# Reading the interface of a minibinder, swap by swap

The target is the type I restriction modification DNA specificity domain-containing protein from an uncultured Sulfurovum species.

Target sequence: MKLGEIADVVKGAYLFEGGKAKKTYMYKELSMLALEPVAFLDERKVIVVDATQKVSASQLTRAGDVVVSLYSPMIACYVEKAQEGYVVPHYMSIIRVKSHLRLDSRFIVHFINSVRGRRILLKTSEDFSSSRPTTLPIRALKEVELLAGANNLMENT

Starting binder sequence: MLTEEQKEDFKEYLEWLKKNRDRIKKSGYTVEGIIFSMLLFFKGILSEEEFEELKEIVKKHRN

In silico complex, binder last:
């Protein structure tokens, strides 16, 4: 089964700070340092941003989300209940298991951070750049195949 | 039939859950509860043969 079939993949938000904007919206945004523990977020590494526009509610962290860096090294972290409501920046993505599915998203976190998972992600993105791409396209995340028989592709539904 | 690589991915995930048991408990979950939820999910998606393979992996990694 492909990741895009079981999860929504949400692109992180671009925030523009408002030097002269009359109305701003205060957010707590994840930084790259928040991902450094690997697998678990460090919420002490959020930054405060006074943005000129509201972000979509879908671009805020929710419990059970997977946040992944789109830059190399690609690090995935699980979002705990106490870590809801942070803005995910544009150089990260959210992998959000569809609400009717009982898949534990820690399976996705572990896979992305694993040697085999990283190799698959790099191979999937290979057509975009040189032998070592620096960013992971959102489309490549959706095409990642999780725990499913290789024969599923051959059977065609 | 699950591939050997897919089975190994799942085994490594189970070991990772056990290694992080205390952190997971702090989040309000149990390793056993997570594994049960994963079995319910995969029962709806995998073939009977694939699901039996998954159950055997869980049995061998219970302890």
């Amino acid at each position: 089964m492909k990741l895009g079939e079981i999860a929504d993949v949400v692109k992180g938000a671009y925030l523009f700070e408002g030097g002269k904007a009359k109305k701003t919206y205060m957010y707590k945004e994840l930084s790259m340092l928040a991902l450094e523990p690997v697998a678990f977020l460090d919420e002490r590494k959020v930054i405060v941003v006074d943005a000129t526009q509201k972000v979509s509610a879908s671009q805020l962290t929710r419990a059970g989300d997977v946040v992944v860096s789109l830059y190399s090294p690609m690090i995935a972290c699980y979002v705990e209940k106490a870590q809801e409501g942070y803005v995910v920046p544009h150089y990260m993505s959210i992998i959000r298991v569809k609400s009717h599915l009982r898949l534990d998203s820690r399976f996705i976190v572990h896979f992305i951070n694993s040697v085999r998972g990283r190799r698959i992600l790099l191979k999937t993105s290979e057509d975009f750049s040189s032998s070592r791409p620096t960013t992971l396209p959102i489309r490549a995340l959706k095409e990642v195949e999780l725990l499913a028989g290789a024969n599923n592709l051959m059977e065609n539904t | 039939m699950l591939t050997e690589e897919q089975k190994e991915d799942f085994k490594e995930y189970l070991e990772w859950l056990k290694k992080n048991r205390d952190r997971i408990k702090k989040s309000g979950y149990t390793v056993e509860g997570i594994i049960f939820s994963m079995l319910l999910f995969f029962k709806g998606i995998l073939s009977e043969e694939e699901f039996e393979e998954l159950k055997e992996i869980v049995k061998k990694h219970r302890n």

All structures and binding effects described here are computed, and none has been measured.

## Where helices 1 and 2 meet the target

If F10I and Y13N are introduced into the binder, the predicted verdict for binding is severe impairment. In the parent, here the starting design, Tyr13 on helix 1 hydrogen-bonds to target Asp104 and lies against Arg106, Phe107 and His110, while binder Phe10 grazes target Phe107 and Leu147. The variant cannot be placed reliably. Losing both aromatic rings may leave this patch poorly filled.

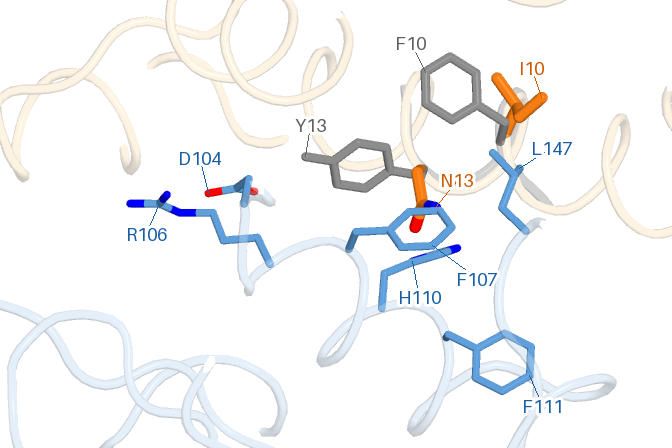
Y13N and F10I are laid onto the parent's pose near target Asp104, Arg106, Phe107 and His110, with old side chains gray, new ones orange and target residues blue. Each close-up shows one of several predicted models, with close polar atoms joined by dashes; the discussion ignores those that don't recur across predictions.

The E12V and F42L variant is predicted to bind far less avidly than the parent. Binder Glu12 originally touches target His110, and Phe42 on helix 2 covers target Met1 and Leu147. Leucine is still hydrophobic but may be too small for that surface. With no dependable model of the new complex, either swap could be responsible.

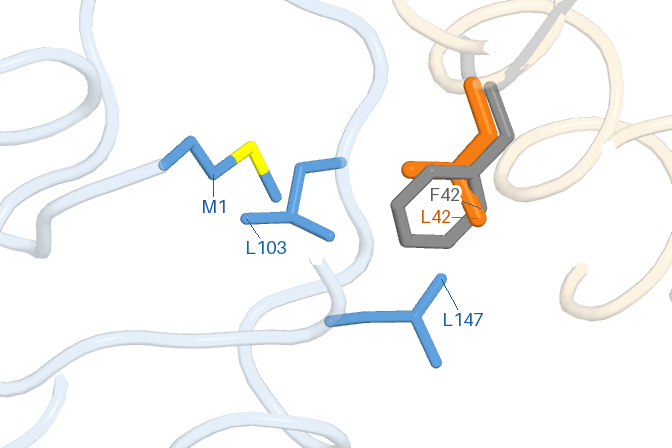
F42L is overlaid on the parent's pose beside target Met1, Leu103 and Leu147.

The L40W and F41R variant binds much worse, according to the prediction. Binder Leu40 rests on target Arg102, and binder Phe41 sits among target Met1, Leu101, Arg102 and Leu103. The variant's position is uncertain, but arginine would bring a positive charge into a mostly oily site beside another arginine. The bulky tryptophan may add to the trouble.

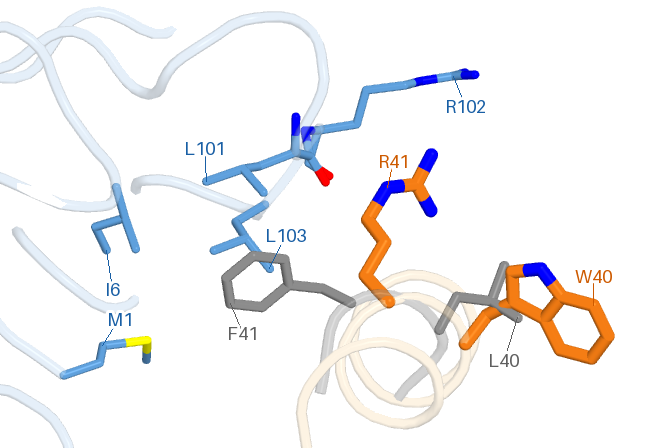
F41R and L40W are shown with target Met1, Ile6, Leu101, Arg102 and Leu103.

With the parent as the baseline, W16D plus F41Y sharply lowers computed affinity. Binder Trp16 spreads across target Ala39, Phe40, Arg106 and His110, a span that aspartate could hardly cover. Tyrosine keeps the ring at position 41 but adds a hydroxyl that is costly to bury without a partner. No trustworthy pose emerges to test either explanation.

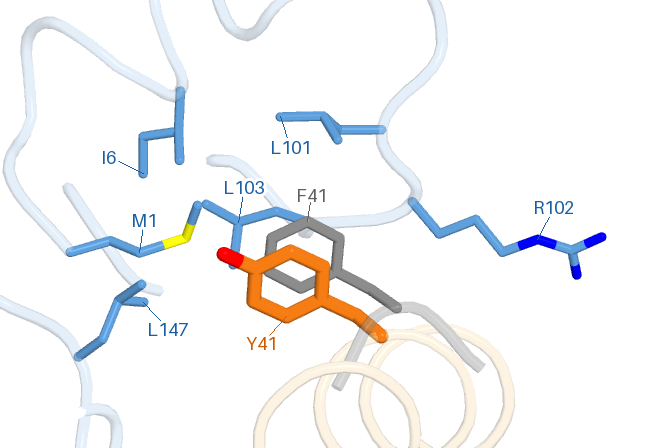
F41Y is shown among target Met1, Ile6, Leu101 and Leu103.

Predicted affinity after E12K and M38R stands far below that of the parent. One swap reverses the charge next to target His110. The other replaces binder Met38, which nestles against target Leu103, Asp104 and Phe107. An arginine near Asp104 might look attractive, but the hydrophobic neighbours could make its charge hard to accommodate. The variant finds no clear binding position.

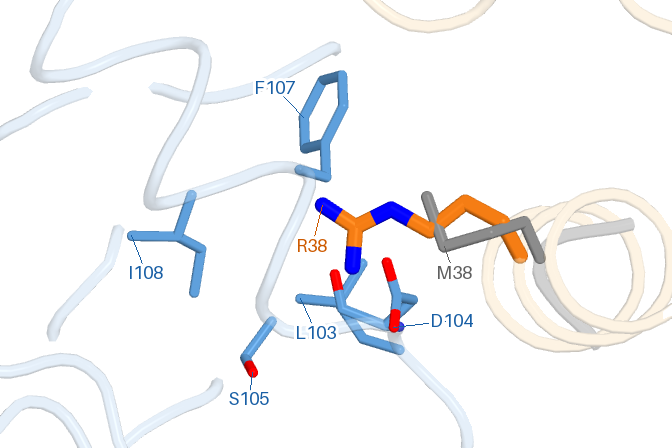
M38R is laid onto the parent's pose near target Leu103, Asp104 and Phe107.

Modelled binding strength for the S37Y and F41V variant is far lower than for the parent. Binder Ser37 hydrogen-bonds to the backbone of target Arg102, a close approach that tyrosine may be too large to make. Valine, meanwhile, would fill less of the hydrophobic site than binder Phe41 does. Both ideas rest on the parent's structure, since the variant's pose is unresolved.

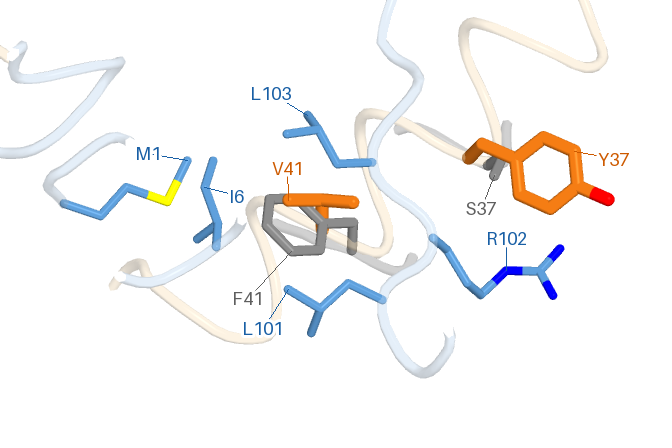
F41V and S37Y are overlaid on the parent's pose by target Met1, Leu101, Arg102 and Leu103.

If Q6M and F42Q are introduced, binding is expected to suffer badly. In the parent, Gln6 meets target Leu147 and Ala148, and Phe42 shares Leu147 with it. The new contacts cannot be established, but a polar amide at position 42 seems a poor substitute for a ring on a nonpolar surface. The methionine's own effect is unknown.

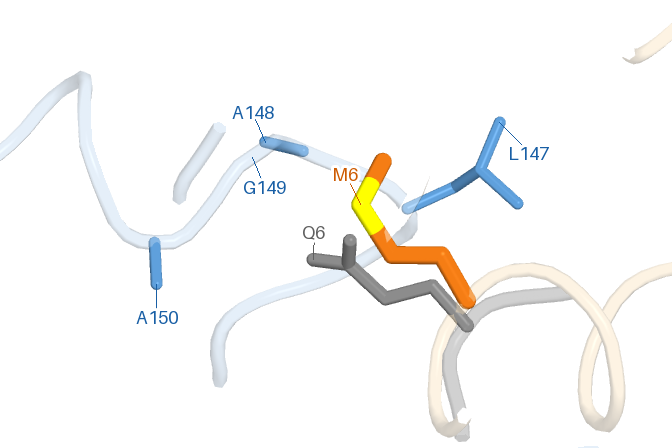
Q6M is placed on the parent's pose alongside target Leu147, Ala148, Gly149 and Ala150.

## The glutamates of helix 1

The E12L variant is predicted to bind much less avidly than the parent. This swap alone is enough to leave the binder without a credible pose. Glu12's modest contact with target His110 does not explain so large an effect. Its negative charge may suit a target face that carries Arg106 and Arg116, which would also fit the earlier valine and lysine variants.

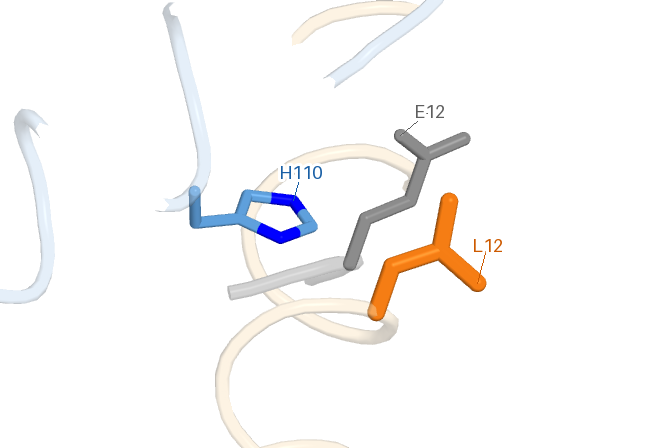
E12L is shown next to target His110.

The E5L variant binds about as well as the parent in the prediction. Binder Glu5 leans on target Arg116, and leucine does the same. Arginine has a hydrocarbon stem as well as a charged tip, so this contact may not need an acid, especially as binder Asp9 already supplies a salt bridge. The starting design remains the parent.

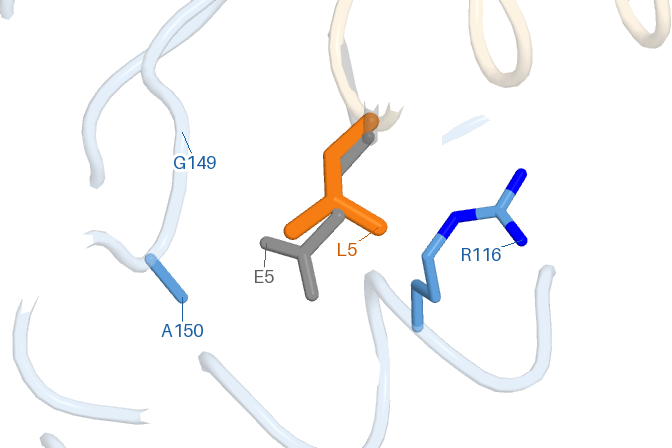
E5L is shown with target Arg116, Gly149 and Ala150.

## Around target Phe40, Glu80 and the hydrophobic patches

Relative to the parent, N20Y with S27N greatly raises predicted affinity. Binder Asn20 touches target Phe40, whereas the larger tyrosine also reaches Ala39. Binder Asn27 keeps serine's hydrogen bond to target Glu80 and adds one to the backbone of Lys81. Binder Arg23 also now packs against Glu80, its salt-bridge partner on the target. Broader packing and the extra bond could each contribute, and both swaps go forward in the new parent.

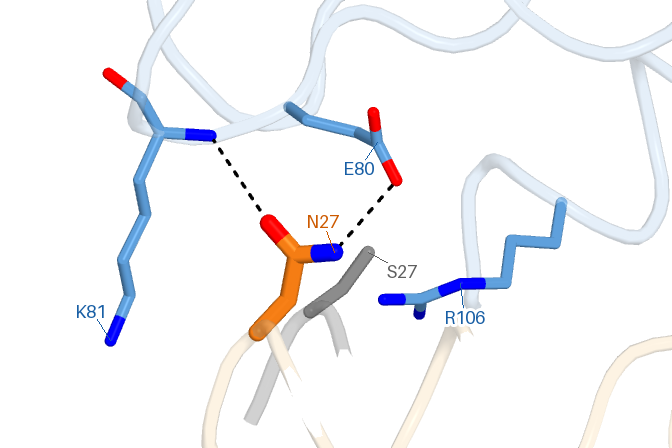
S27N is shown with target Glu80, Lys81 and Arg106.

Computed affinity after Y13L and L40H falls far below that of this parent. Binder Leu13 still touches target Phe107 and His110 but gives up tyrosine's contact with Arg106 and hydrogen bond to Asp104. Binder His40 gains a hydrogen bond to target Arg102, while binder Asp9, Glu12 and Tyr20 each lose some packing. The smaller side chain at position 13 is a plausible cause, though it is not tested alone.

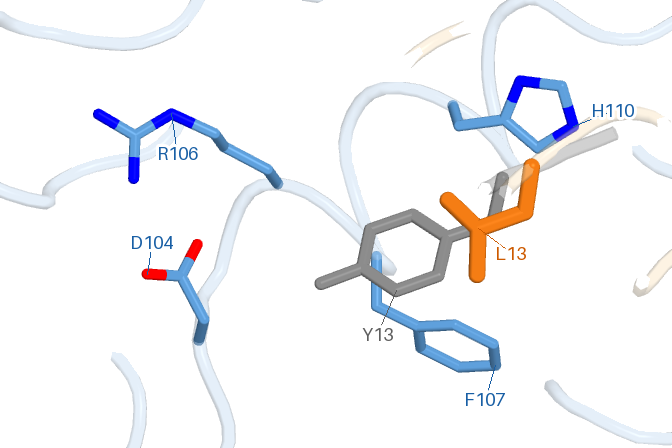
Y13L is shown against target Asp104, Arg106, Phe107 and His110.

Binding for the R23Y and I45E variant looks much weaker than for the parent in the model. Binder Tyr23 keeps arginine's packing against target Phe40 and Glu80, but the salt bridge to Glu80 becomes a hydrogen bond. Binder Ile45 rests on target Met1, whereas glutamate only brushes Met1 and Ala150. Losing either the charge pair or the hydrophobic contact could account for the drop.

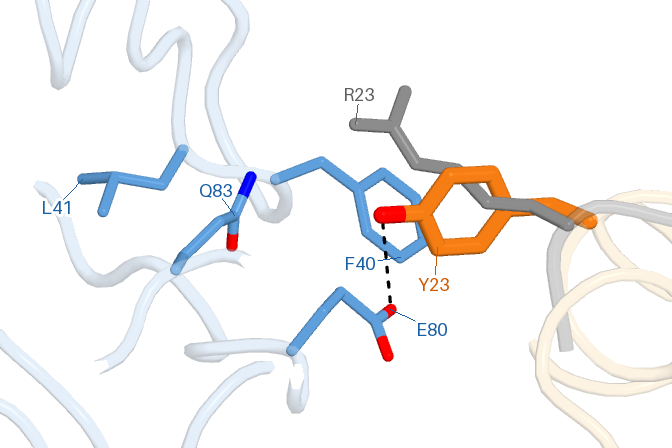
R23Y is shown with target Phe40, Leu41, Glu80 and Gln83.

If Y13Q and F41W are introduced, the predicted result is a large loss of binding. No convincing pose remains. Glutamine lacks the flat ring that binder Tyr13 presents to target Arg106, Phe107 and His110, and tryptophan may be too broad for the site around target Met1, Leu101 and Leu103.

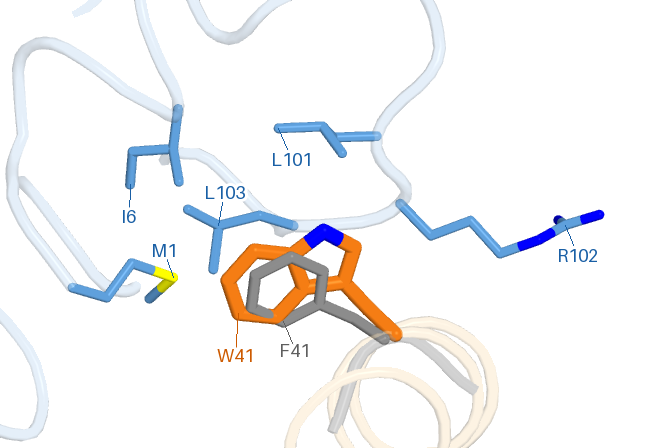
F41W is laid onto the parent's pose among target Met1, Ile6, Leu101 and Leu103.

## The middle of helix 1

The E12K variant is expected to bind far less avidly than the parent. Unlike glutamate, which touches target His110, lysine makes no lasting contact. The binder shifts, its Asp9 leaving target Phe111 and its Trp16 leaving target Phe40. Together with E12L, this suggests that the acid helps the binder settle in place, though how remains unclear.

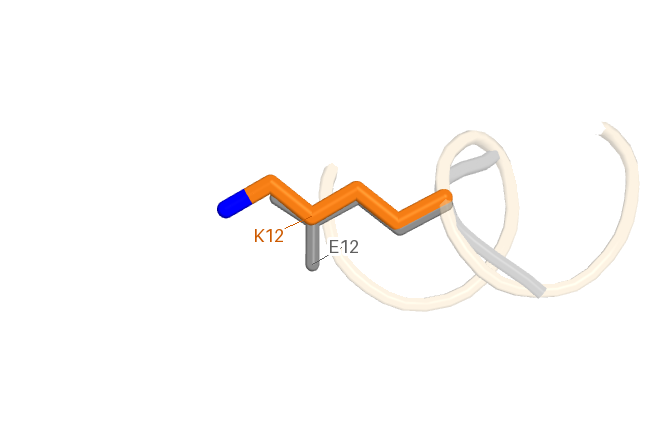
E12K is shown with the old binder laid onto the new pose and no target residue close enough to draw.

The K11R variant binds better, by prediction. Neither lysine nor arginine at this binder position holds a contact with the target, and both are positive, so the interface offers no explanation. The swap is carried forward into the parent.

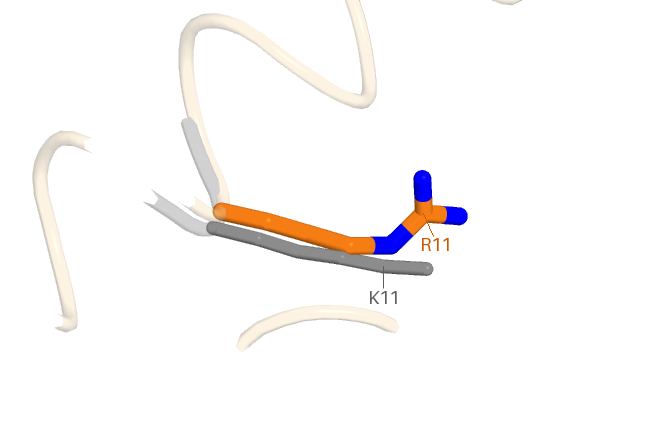
K11R is shown with no target residue near enough to appear.

## The loop and helix end near target Arg106

With that parent as the baseline, Y29D plus R62M raises modelled affinity. Tyr29, in the binder's loop, lies against target Lys81 and Arg106, and aspartate exchanges that packing for a salt bridge to Arg106. Position 62 on helix 3 has no persistent target contact before or after. The salt bridge is the more obvious explanation, but K11R cautions against dismissing a swap that makes no contact.

The binder's helix 1 also adjusts. Gln6 hydrogen-bonds to the backbone of target Leu147, Phe10 settles on target Phe107, Tyr13 moves its hydrogen bond from target Asp104 to the Phe107 backbone, and Glu12 leaves target His110. Both swaps join the parent.

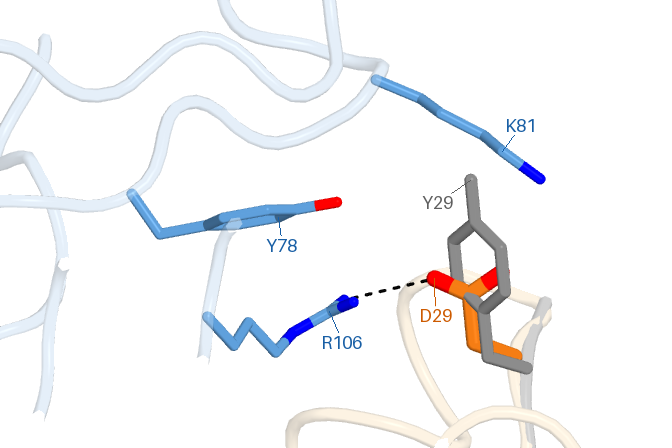
Y29D is shown with target Tyr78, Lys81 and Arg106.

Predicted affinity after R23S and I24V stands far below that of the parent. Binder Ser23 still touches target Phe40 and hydrogen-bonds to Glu80, but it cannot form arginine's salt bridge. Binder Val24 only skims target Arg106, where isoleucine packs. The new backbone bonds made by binder Gln6 and Tyr13 also disappear, although some earlier contacts return. As with R23Y, the lost charge pair is a suspect, but again a second swap comes with it.

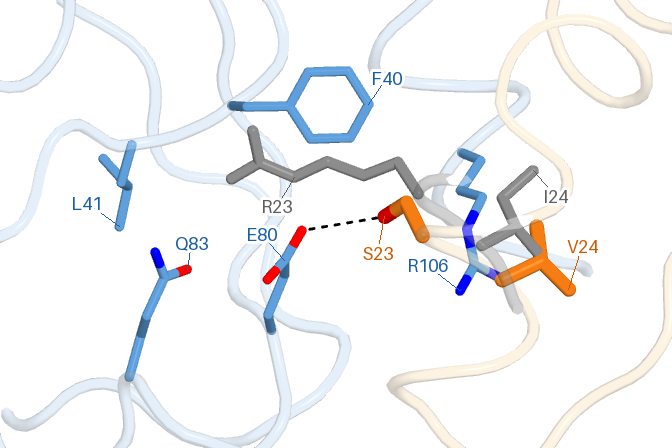
R23S and I24V are shown with target Phe40, Glu80 and Arg106.

## The whole interface

The best design carries K11R, N20Y, S27N, Y29D and R62M, and it is predicted to bind far better than the start, with a confidently modelled interface.

Final binder sequence: MLTEEQKEDFREYLEWLKKYRDRIKKNGDTVEGIIFSMLLFFKGILSEEEFEELKEIVKKHMN

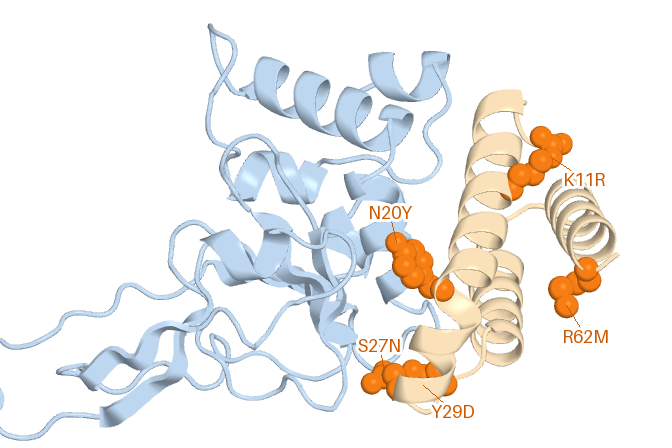
The final complex is shown with the target pale blue, the binder pale orange and the side chains that differ from the start as orange spheres.

The predictions favor a binder with an aromatic centre. Tyr13 and Trp16 cover the region of target Arg106, Phe107 and His110, while binder Phe10, Phe41 and Phe42 cover nonpolar surface formed by target Met1, Ile6, Leu101, Leu103, Phe107 and Leu147. Every variant that alters one of these rings fares much worse, although each carries two swaps.

Around that centre, they favor complementary charges: binder Asp9 with target Arg116, binder Arg23 with target Glu80, and binder Asp29 with target Arg106, which also rests against binder Ile24. The largest predicted gain pairs a tyrosine at position 20, against target Phe40, with an asparagine at 27 that reaches the backbone of target Lys81. Position 5 tolerates leucine.

The predictions argue against shrinking the aromatic residues, putting polar or charged groups on the hydrophobic patches, and giving up the salt bridge to target Glu80. They also favor keeping binder Glu12, even though it makes no steady contact in the final complex, because either leucine or lysine there is enough to cause a large loss of predicted binding.